Mutating a nanobody against an Okeania IPT/TIG domain

A phenylalanine on one strand of the target stood out at this site, surrounded by side chains from the nanobody's framework and all three CDR loops. The target was an IPT/TIG domain-containing protein from an unclassified Okeania, possibly just one domain of it. All structures here were computed, and every effect on binding is a prediction drawn from them.

Target: MMIKYQNKCILSVKKADNLMNVYLNADSGEANGTLFGYSTNGLGAAPPNATVDLVPALQGVGGSGKLSIIGANFSGGGSMEVEIVTDGTSHQVVNENLGVFTSKMWSVDIQKN

Starting nanobody: QVKLEESGGGLVQAGGSLRLSCAASGRTSDFEAEGWFRQTPGKERELVAAIFRIGGATHYADSVKGRFTISRDNAKSTVYLQMNSLKPEDTAVYYCAASGLNSEPKYWGPGTQVTVSS

Predicted structure:
Amino acid sequence: MMIKYQNKCILSVKKADNLMNVYLNADSGEANGTLFGYSTNGLGAAPPNATVDLVPALQGVGGSGKLSIIGANFSGGGSMEVEIVTDGTSHQVVNENLGVFTSKMWSVDIQKN
Amino acid sequence: QVKLEESGGGLVQAGGSLRLSCAASGRTSDFEAEGWFRQTPGKERELVAAIFRIGGATHYADSVKGRFTISRDNAKSTVYLQMNSLKPEDTAVYYCAASGLNSEPKYWGPGTQVTVSS
């Protein structure tokens, strides 16, 4: 999936049951550290509707990069829902339930216009 | 060729302790989840404890919280289950399990019997 942005690029994590990490790689593959991390550790539900402004991290890698979203479910429903909001457009990039003892990575290419 | 092999099972009295080990070989650097399941005859296999590399997060079934501890030694490619305050209800075949990212097939060991006598 490719997403283009001009001025606004916001990560919106709506569901992350039980665990989710998000990080950004430069086109050279160098990671820009963890941008979002959440784990229930057996407590509570999905995180409160969390948002992260991606523009500072994107500027750090030259304006474009690959966003890696890793989710994991120990047990239960495993609902994962993530959107990326750009300049007036919302992009659903994750919407699925993971099985028990399952993890998945979703990759999103993000380019500056 | 991933292989998992459990050890440390056996017979123990109620209140006692056992430590299970799961040695992994093959392409283990791709694992994202490792854990322990158990099964008694006539019942479905149930998750006992899991550890994920992402965030170092651990999870336990309610029935074992406070009594069991999962840990991992990355240098040895080994996952441990420390089982304390054992009860007859913990009697089961214990299976080591591992999986990679992107819903890759789960890997299972052959299982080790744990029997807790009263």

Residues are numbered sequentially along each chain, not by an antibody scheme. That central residue was target Phe101. Nearby, target Phe74 lay against the nanobody's framework and CDR2, while CDR3 met the strand running from target Phe101 to Met105. Each step mutated the running best and was compared with it.

The first step changed binder Phe31 to Ile, Glu34 to Asp and Phe52 to Asn. Phe31 had no lasting target contact and Glu34 grazed target Phe101, but Phe52, in CDR2, lay against target Ala72, Phe74, Phe101 and Ser103. Introducing these mutations lowered the predicted affinity. The variant could not be placed reliably on the target. Exchanging a well-packed ring for a small polar amide was the likeliest cause, though it was not tested alone.

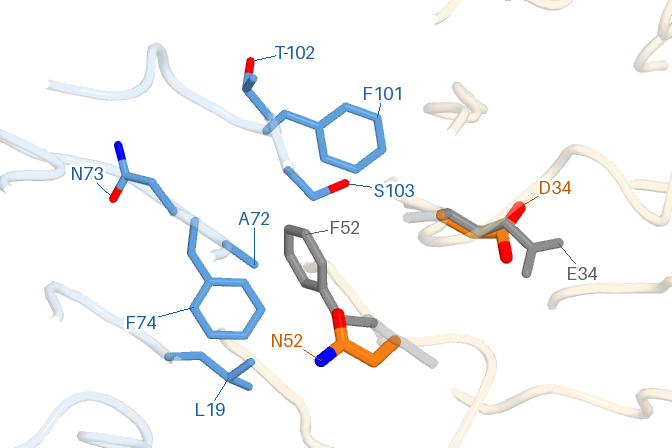
Phe52 to Asn and Glu34 to Asp, laid onto the earlier pose near target Ala72, Phe74 and Phe101, with old side chains gray, new ones orange and target residues blue. Each close-up shows one of several predicted models, with close polar atoms joined by dashes; a bond that most other predictions lack is treated as absent in the text.

Next, binder Lys106 in CDR3 went to Asn. The lysine had only brushed target Val100 and Phe101. For this mutation, the computed verdict was unfavorable, and no dependable pose emerged. Such light contacts hardly explained the loss, although the shorter asparagine may have lacked the reach to cover that edge of the site.

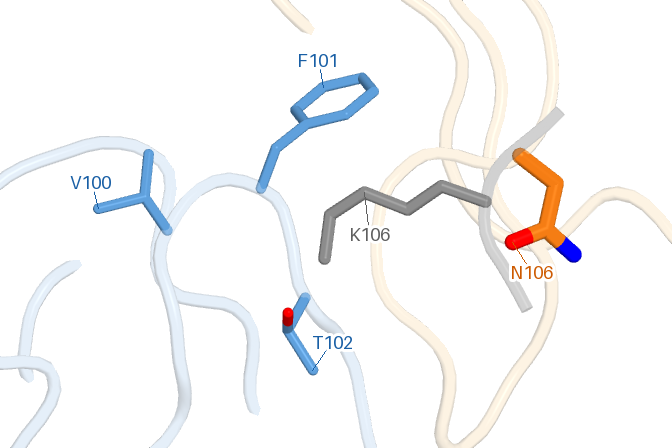
Lys106 to Asn beside target Val100, Phe101 and Thr102.

Binder Ile54, in CDR2, was then changed to Trp. It had rested on target Leu19, Asn21 and Ile70. With this mutation, binding was expected to be poorer. The modelled complex was uncertain, and the broad indole may have been too large for a surface that accommodated isoleucine.

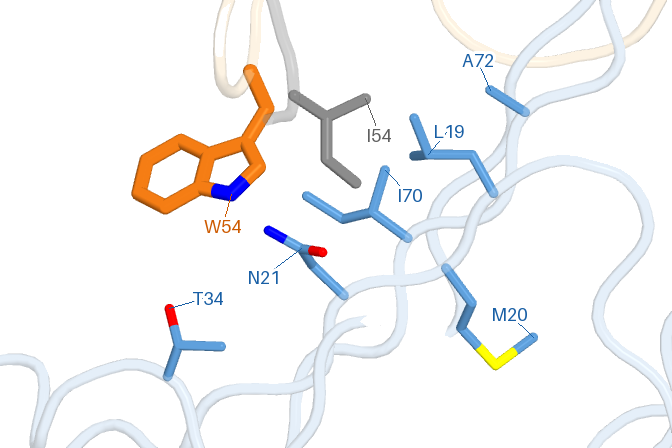
Ile54 to Trp, laid onto the earlier pose near target Leu19, Asn21 and Ile70.

The following step changed binder Gly100 to Phe in CDR3, where the glycine had skimmed target Ser103. This variant was flagged as probably tighter than the running best and replaced it. The new ring also made little contact, but neighboring binder Leu101 now packed against target Met105. The benefit therefore seemed indirect, perhaps because replacing a flexible glycine steadied the loop.

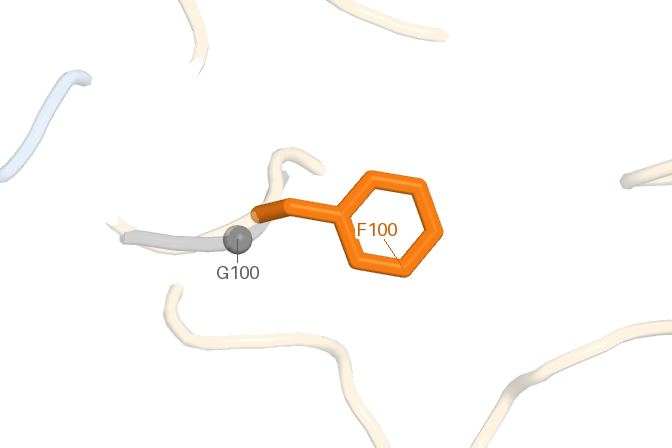
Gly100 to Phe, with no target residue close enough to be drawn.

Binder Gly55 to Glu, Ser99 to Thr and Ser103 to Thr came together. Gly55 had been just within reach of target Asn21, and binder Ser103 of target Thr102 and Ser103. Ser99 had both packed on target Phe101 and hydrogen-bonded to its backbone. Introducing the three sharply lowered the predicted affinity. Glu55 and Thr103 touched the target only lightly. Thr99 kept the packing but lost the hydrogen bond, and binder Leu47 lost its contact with target Phe101. Threonine's extra methyl may have misaligned the hydroxyl, though the other mutations could have contributed.

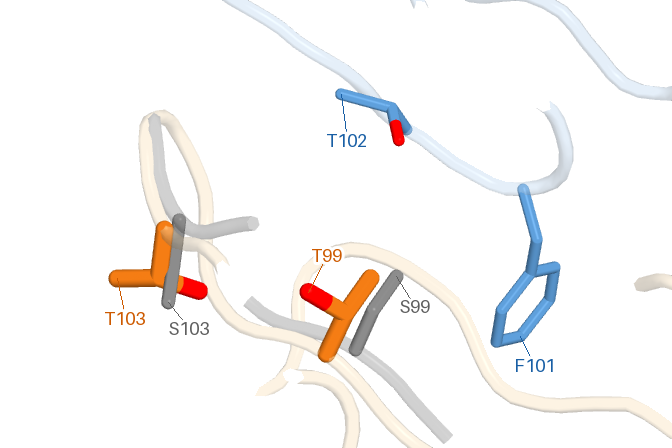
Ser99 to Thr and Ser103 to Thr near target Phe101 and Thr102.

Binder Asn102, in CDR3, was mutated to Leu. It had formed a backbone-to-backbone hydrogen bond with target Ser103, packed on Lys104 and hydrogen-bonded to the backbone of Met105. Here the computed verdict was strongly unfavorable, and the variant found no convincing pose. Leucine is about the size of asparagine but has no side-chain donor or acceptor, which suggested that polar recognition of this strand mattered.

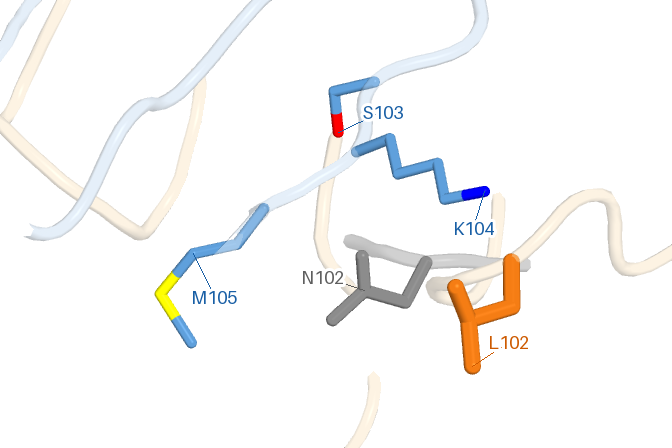
Asn102 to Leu along target Ser103, Lys104 and Met105.

In CDR1, binder Asp30 went to Asn, Glu32 to Ala and Ala33 to Met. Asp30 had stayed clear of the target, Glu32 had grazed target Ser103, and Ala33 had packed on target Phe101. With these mutations, binding was expected to be better, and all three were carried forward. Contacts at positions 30 and 32 were unchanged, whereas Met33 spread across target Ala72, Phe74 and Phe101. Binder Phe52 picked up target Ile70 and Ser103, while Ile54 let go of Asn21 and Ile70. The flexible, nonpolar methionine plausibly filled space by the two target rings, but the removal of two negative charges could also have helped.

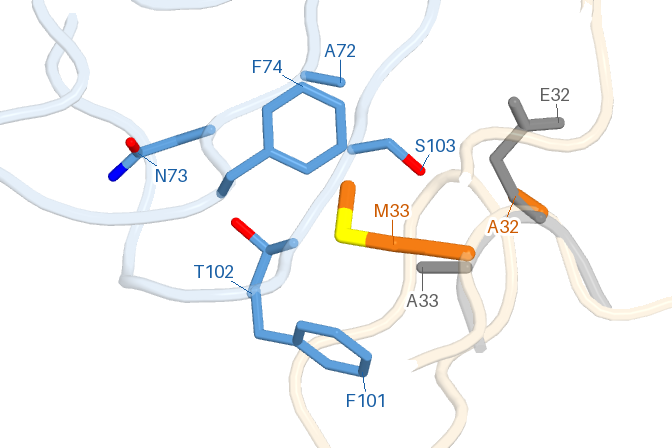
Ala33 to Met and Glu32 to Ala near target Ala72, Phe74, Phe101 and Ser103.

Two CDR3 neighbors then traded side chains, binder Phe100 to Leu and Leu101 to Phe. The former had brushed target Ser103, and the latter had packed on target Ser103 and Lys104. The pair was flagged as probably looser than the running best. Leu100 remained peripheral, and the new ring at binder position 101 kept target Ser103 but lost Lys104. A flat ring may have fitted the strand less well than leucine, or the loop may have missed its phenylalanine at position 100.

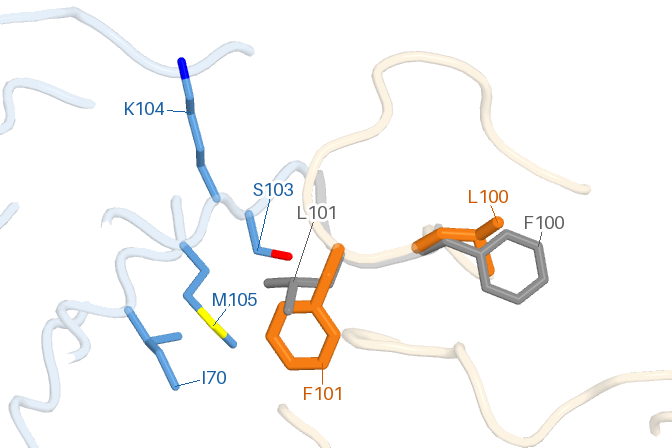
Leu101 to Phe and Phe100 to Leu beside target Ser103, Lys104 and Met105.

Binder Gly55 to Thr, in CDR2, was combined with Glu104 to Pro, in CDR3. The glycine by now had no consistent target contact, and the glutamate skimmed target Thr102. Introducing the pair raised the predicted affinity, giving a new running best. Thr55 lightly touched target Leu19, Asn21 and Tyr23, Pro104 still skimmed Thr102, and binder Met33 slipped off target Ala72. These small shifts did not explain the gain. Both mutations restrict backbone freedom and one removes a charge, so either might have been responsible.

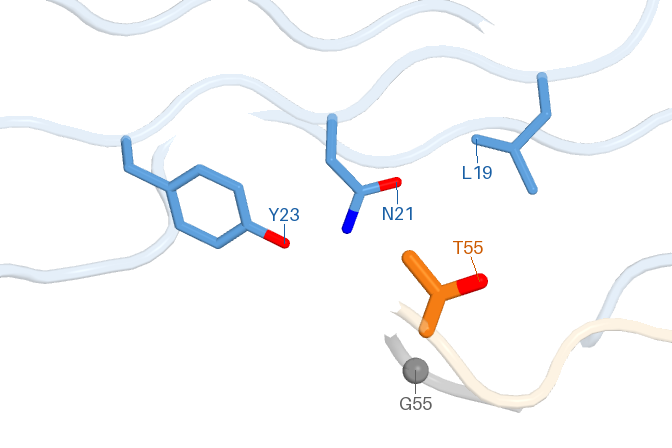
Gly55 to Thr near target Leu19, Asn21 and Tyr23.

Binder Met33, which lay on target Phe74 and Phe101, was then returned to Ala. For this reversal, the computed verdict was unfavorable. Alanine still met target Phe101 but could not reach Phe74. Because the mutation stood alone, it showed that methionine itself contributed in the models, probably by bridging the two rings.

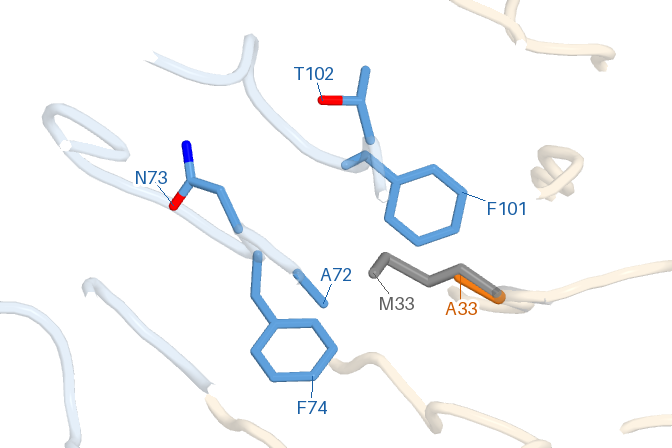
Met33 to Ala near target Phe74 and Phe101.

Another step changed binder Ser99 to Gly, Leu101 to Lys and Ser103 to Phe. Ser99 had held target Phe101 by packing and a hydrogen bond to its backbone, Leu101 had rested on target Ser103 and Lys104, and binder Ser103 had grazed target Ser103. With these mutations, binding was expected to be much poorer, and no reliable complex was obtained. The variant gave up a hydroxyl, put a positive charge near target Lys104 and added bulk, any of which might have hurt.

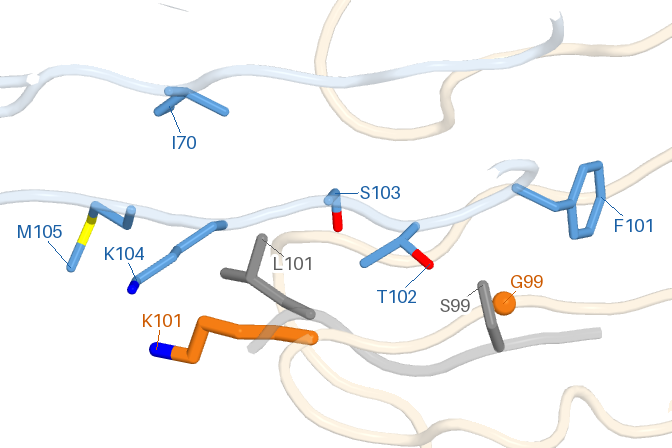
Leu101 to Lys and Ser99 to Gly along the strand from target Phe101 to Met105.

Binder Thr58 to Ile, His59 to Phe and Ser103 to Ala followed. Thr58 had brushed target Asn41, and binder Ser103 its target namesake. His59, in CDR2, had packed on target Asn41 and Phe74 and hydrogen-bonded to Ser75. The set was flagged as probably indistinguishable from the running best and was not kept. Ile58 and Ala103 stayed marginal, while Phe59 packed on target Gly42, Phe74 and Ser75 without the hydrogen bond. Nonpolar contact may have made up for the lost polar one.

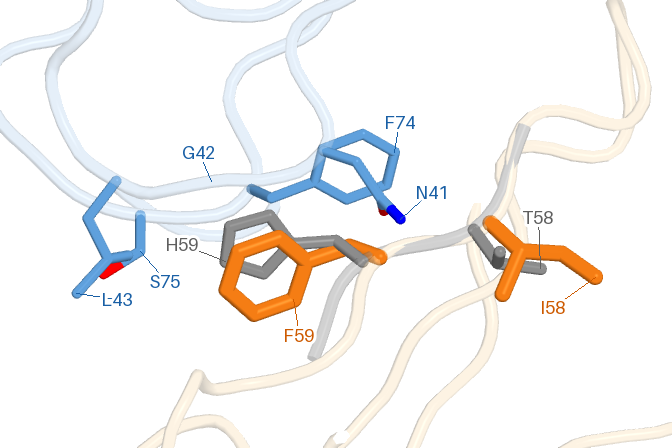
His59 to Phe and Thr58 to Ile near target Asn41, Gly42, Phe74 and Ser75.

Binder Pro104, in faint contact with target Thr102, was changed to Val. Introducing valine left the predicted affinity about the same, so proline stayed. Valine touched Thr102 just as lightly, and binder His59 gained packing on target Gly42. Proline's ring thus seemed unnecessary at this position.

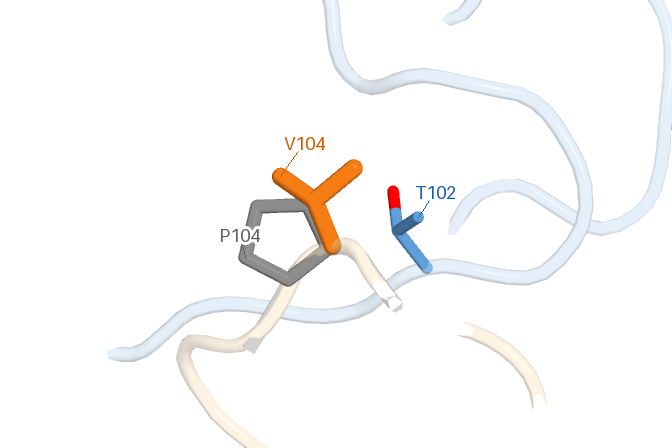
Pro104 to Val beside target Thr102.

Binder Phe52, Thr58 and Phe100 were each mutated to Ile in one step. Phe52 had covered target Leu19, Ile70, Ala72, Phe74 and Ser103, while Thr58 and Phe100 had skimmed target Asn41 and Ser103, respectively. The computed verdict was strongly unfavorable. Ile52 retained only Ala72 and Phe74, and the other two isoleucines made no stable contact. Binder Lys106 lost the packing on target Phe101 and the hydrogen bond to the Val100 backbone that it had acquired along the way. New packing by binder Met33 on target Thr102 and Ser103, and by Pro105 on target Phe101, did not compensate. Isoleucine was probably too small to stand in for the ring at position 52, though the change at 100 could also have mattered.

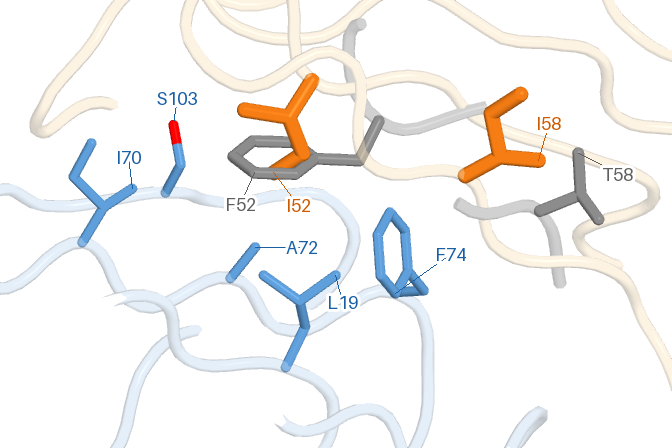
Phe52 to Ile and Thr58 to Ile, with target Leu19, Ile70, Ala72, Phe74 and Ser103.

Binder Phe52 to Ile was also tried with Leu101 to Asn and Lys106 to Val. Besides the broad patch under Phe52, the old contacts were Leu101 on target Ser103 and Lys104, and Lys106 on target Val100 and Phe101. With these mutations, binding was expected to be far poorer. No trustworthy pose remained, and with three contacting residues replaced, the loss could not be assigned to any one.

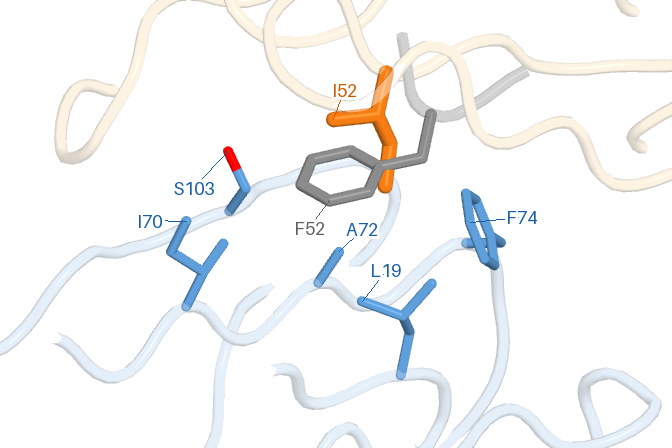
Phe52 to Ile against target Leu19, Ile70, Ala72, Phe74 and Ser103.

Binder Ser99, which packed on target Phe101 and hydrogen-bonded to its backbone, was changed to Ile alone. This was flagged as probably much looser than the running best. Isoleucine packed more widely, on target Phe101, Thr102 and Ser103, but the hydrogen bond vanished and binder Phe52 lost target Ser103. Extra nonpolar contact apparently could not replace a small, well-placed hydroxyl.

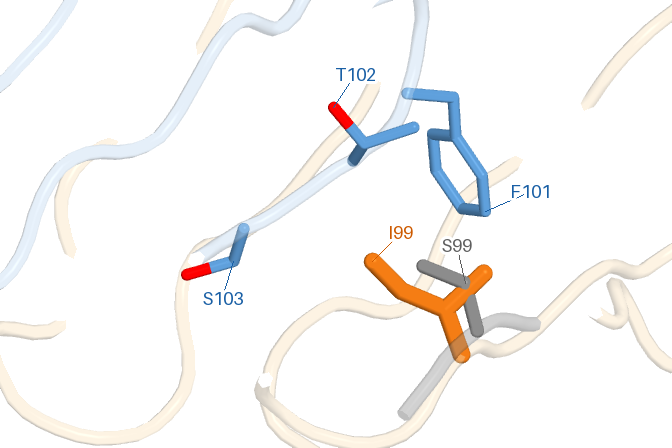
Ser99 to Ile against target Phe101, Thr102 and Ser103.

Ser99 to Ile was then paired with Phe100 to Asn, replacing the binder's link to the target Phe101 backbone and its light touch on target Ser103. Introducing both greatly lowered the predicted affinity. Ile99 packed only on target Phe101, and Asn100 remained peripheral. Binder Leu47 lost target Phe101, Phe52 lost target Ser103, and Lys106 lost its hydrogen bond to target Val100. Since Ile99 alone had fared so badly, the effect of Asn100 was unclear.

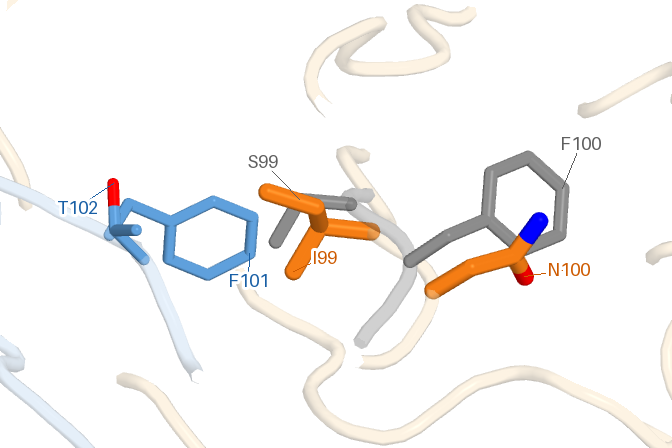
Ser99 to Ile and Phe100 to Asn near target Phe101 and Thr102.

The best design overall carried Asp30 to Asn, Glu32 to Ala, Ala33 to Met, Gly55 to Thr, Gly100 to Phe and Glu104 to Pro. It was predicted to bind far better than the start, with a confidently modelled interface.

Final nanobody: QVKLEESGGGLVQAGGSLRLSCAASGRTSNFAMEGWFRQTPGKERELVAAIFRITGATHYADSVKGRFTISRDNAKSTVYLQMNSLKPEDTAVYYCAASFLNSPPKYWGPGTQVTVSS

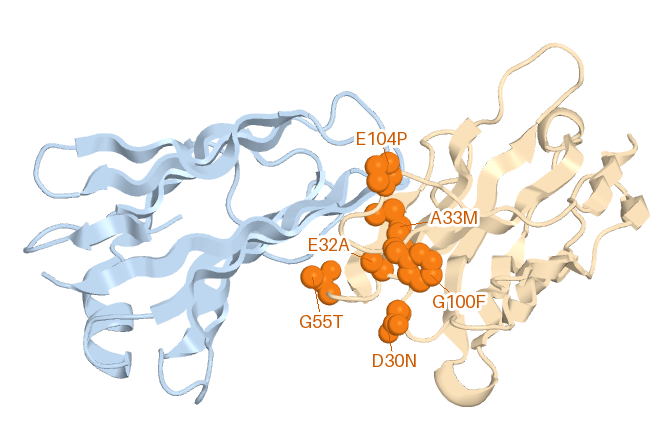
The whole final complex, with the target pale blue, the binder pale orange and side chains that differ from the start as orange spheres.

The predictions favored a nonpolar cradle for target Phe74 and Phe101, built from binder Phe37, Leu47, Ala50 and Ala97, which were never varied, and a long side chain such as methionine at 33. Along the target strand from Val100 to Met105, they favored hydrogen bonds to the backbone from binder Ser99, Asn102 and Lys106. Phenylalanine at binder position 100 helped despite making little contact. Phenylalanine at 52 and leucine at 101 also appeared preferred, although they were only changed in combinations, while positions 59 and 104 seemed more tolerant. The models argued against tryptophan at 54, shortening Lys106 and, above all, replacing Ser99 or Asn102 with nonpolar side chains that cannot hydrogen-bond to the target's backbone.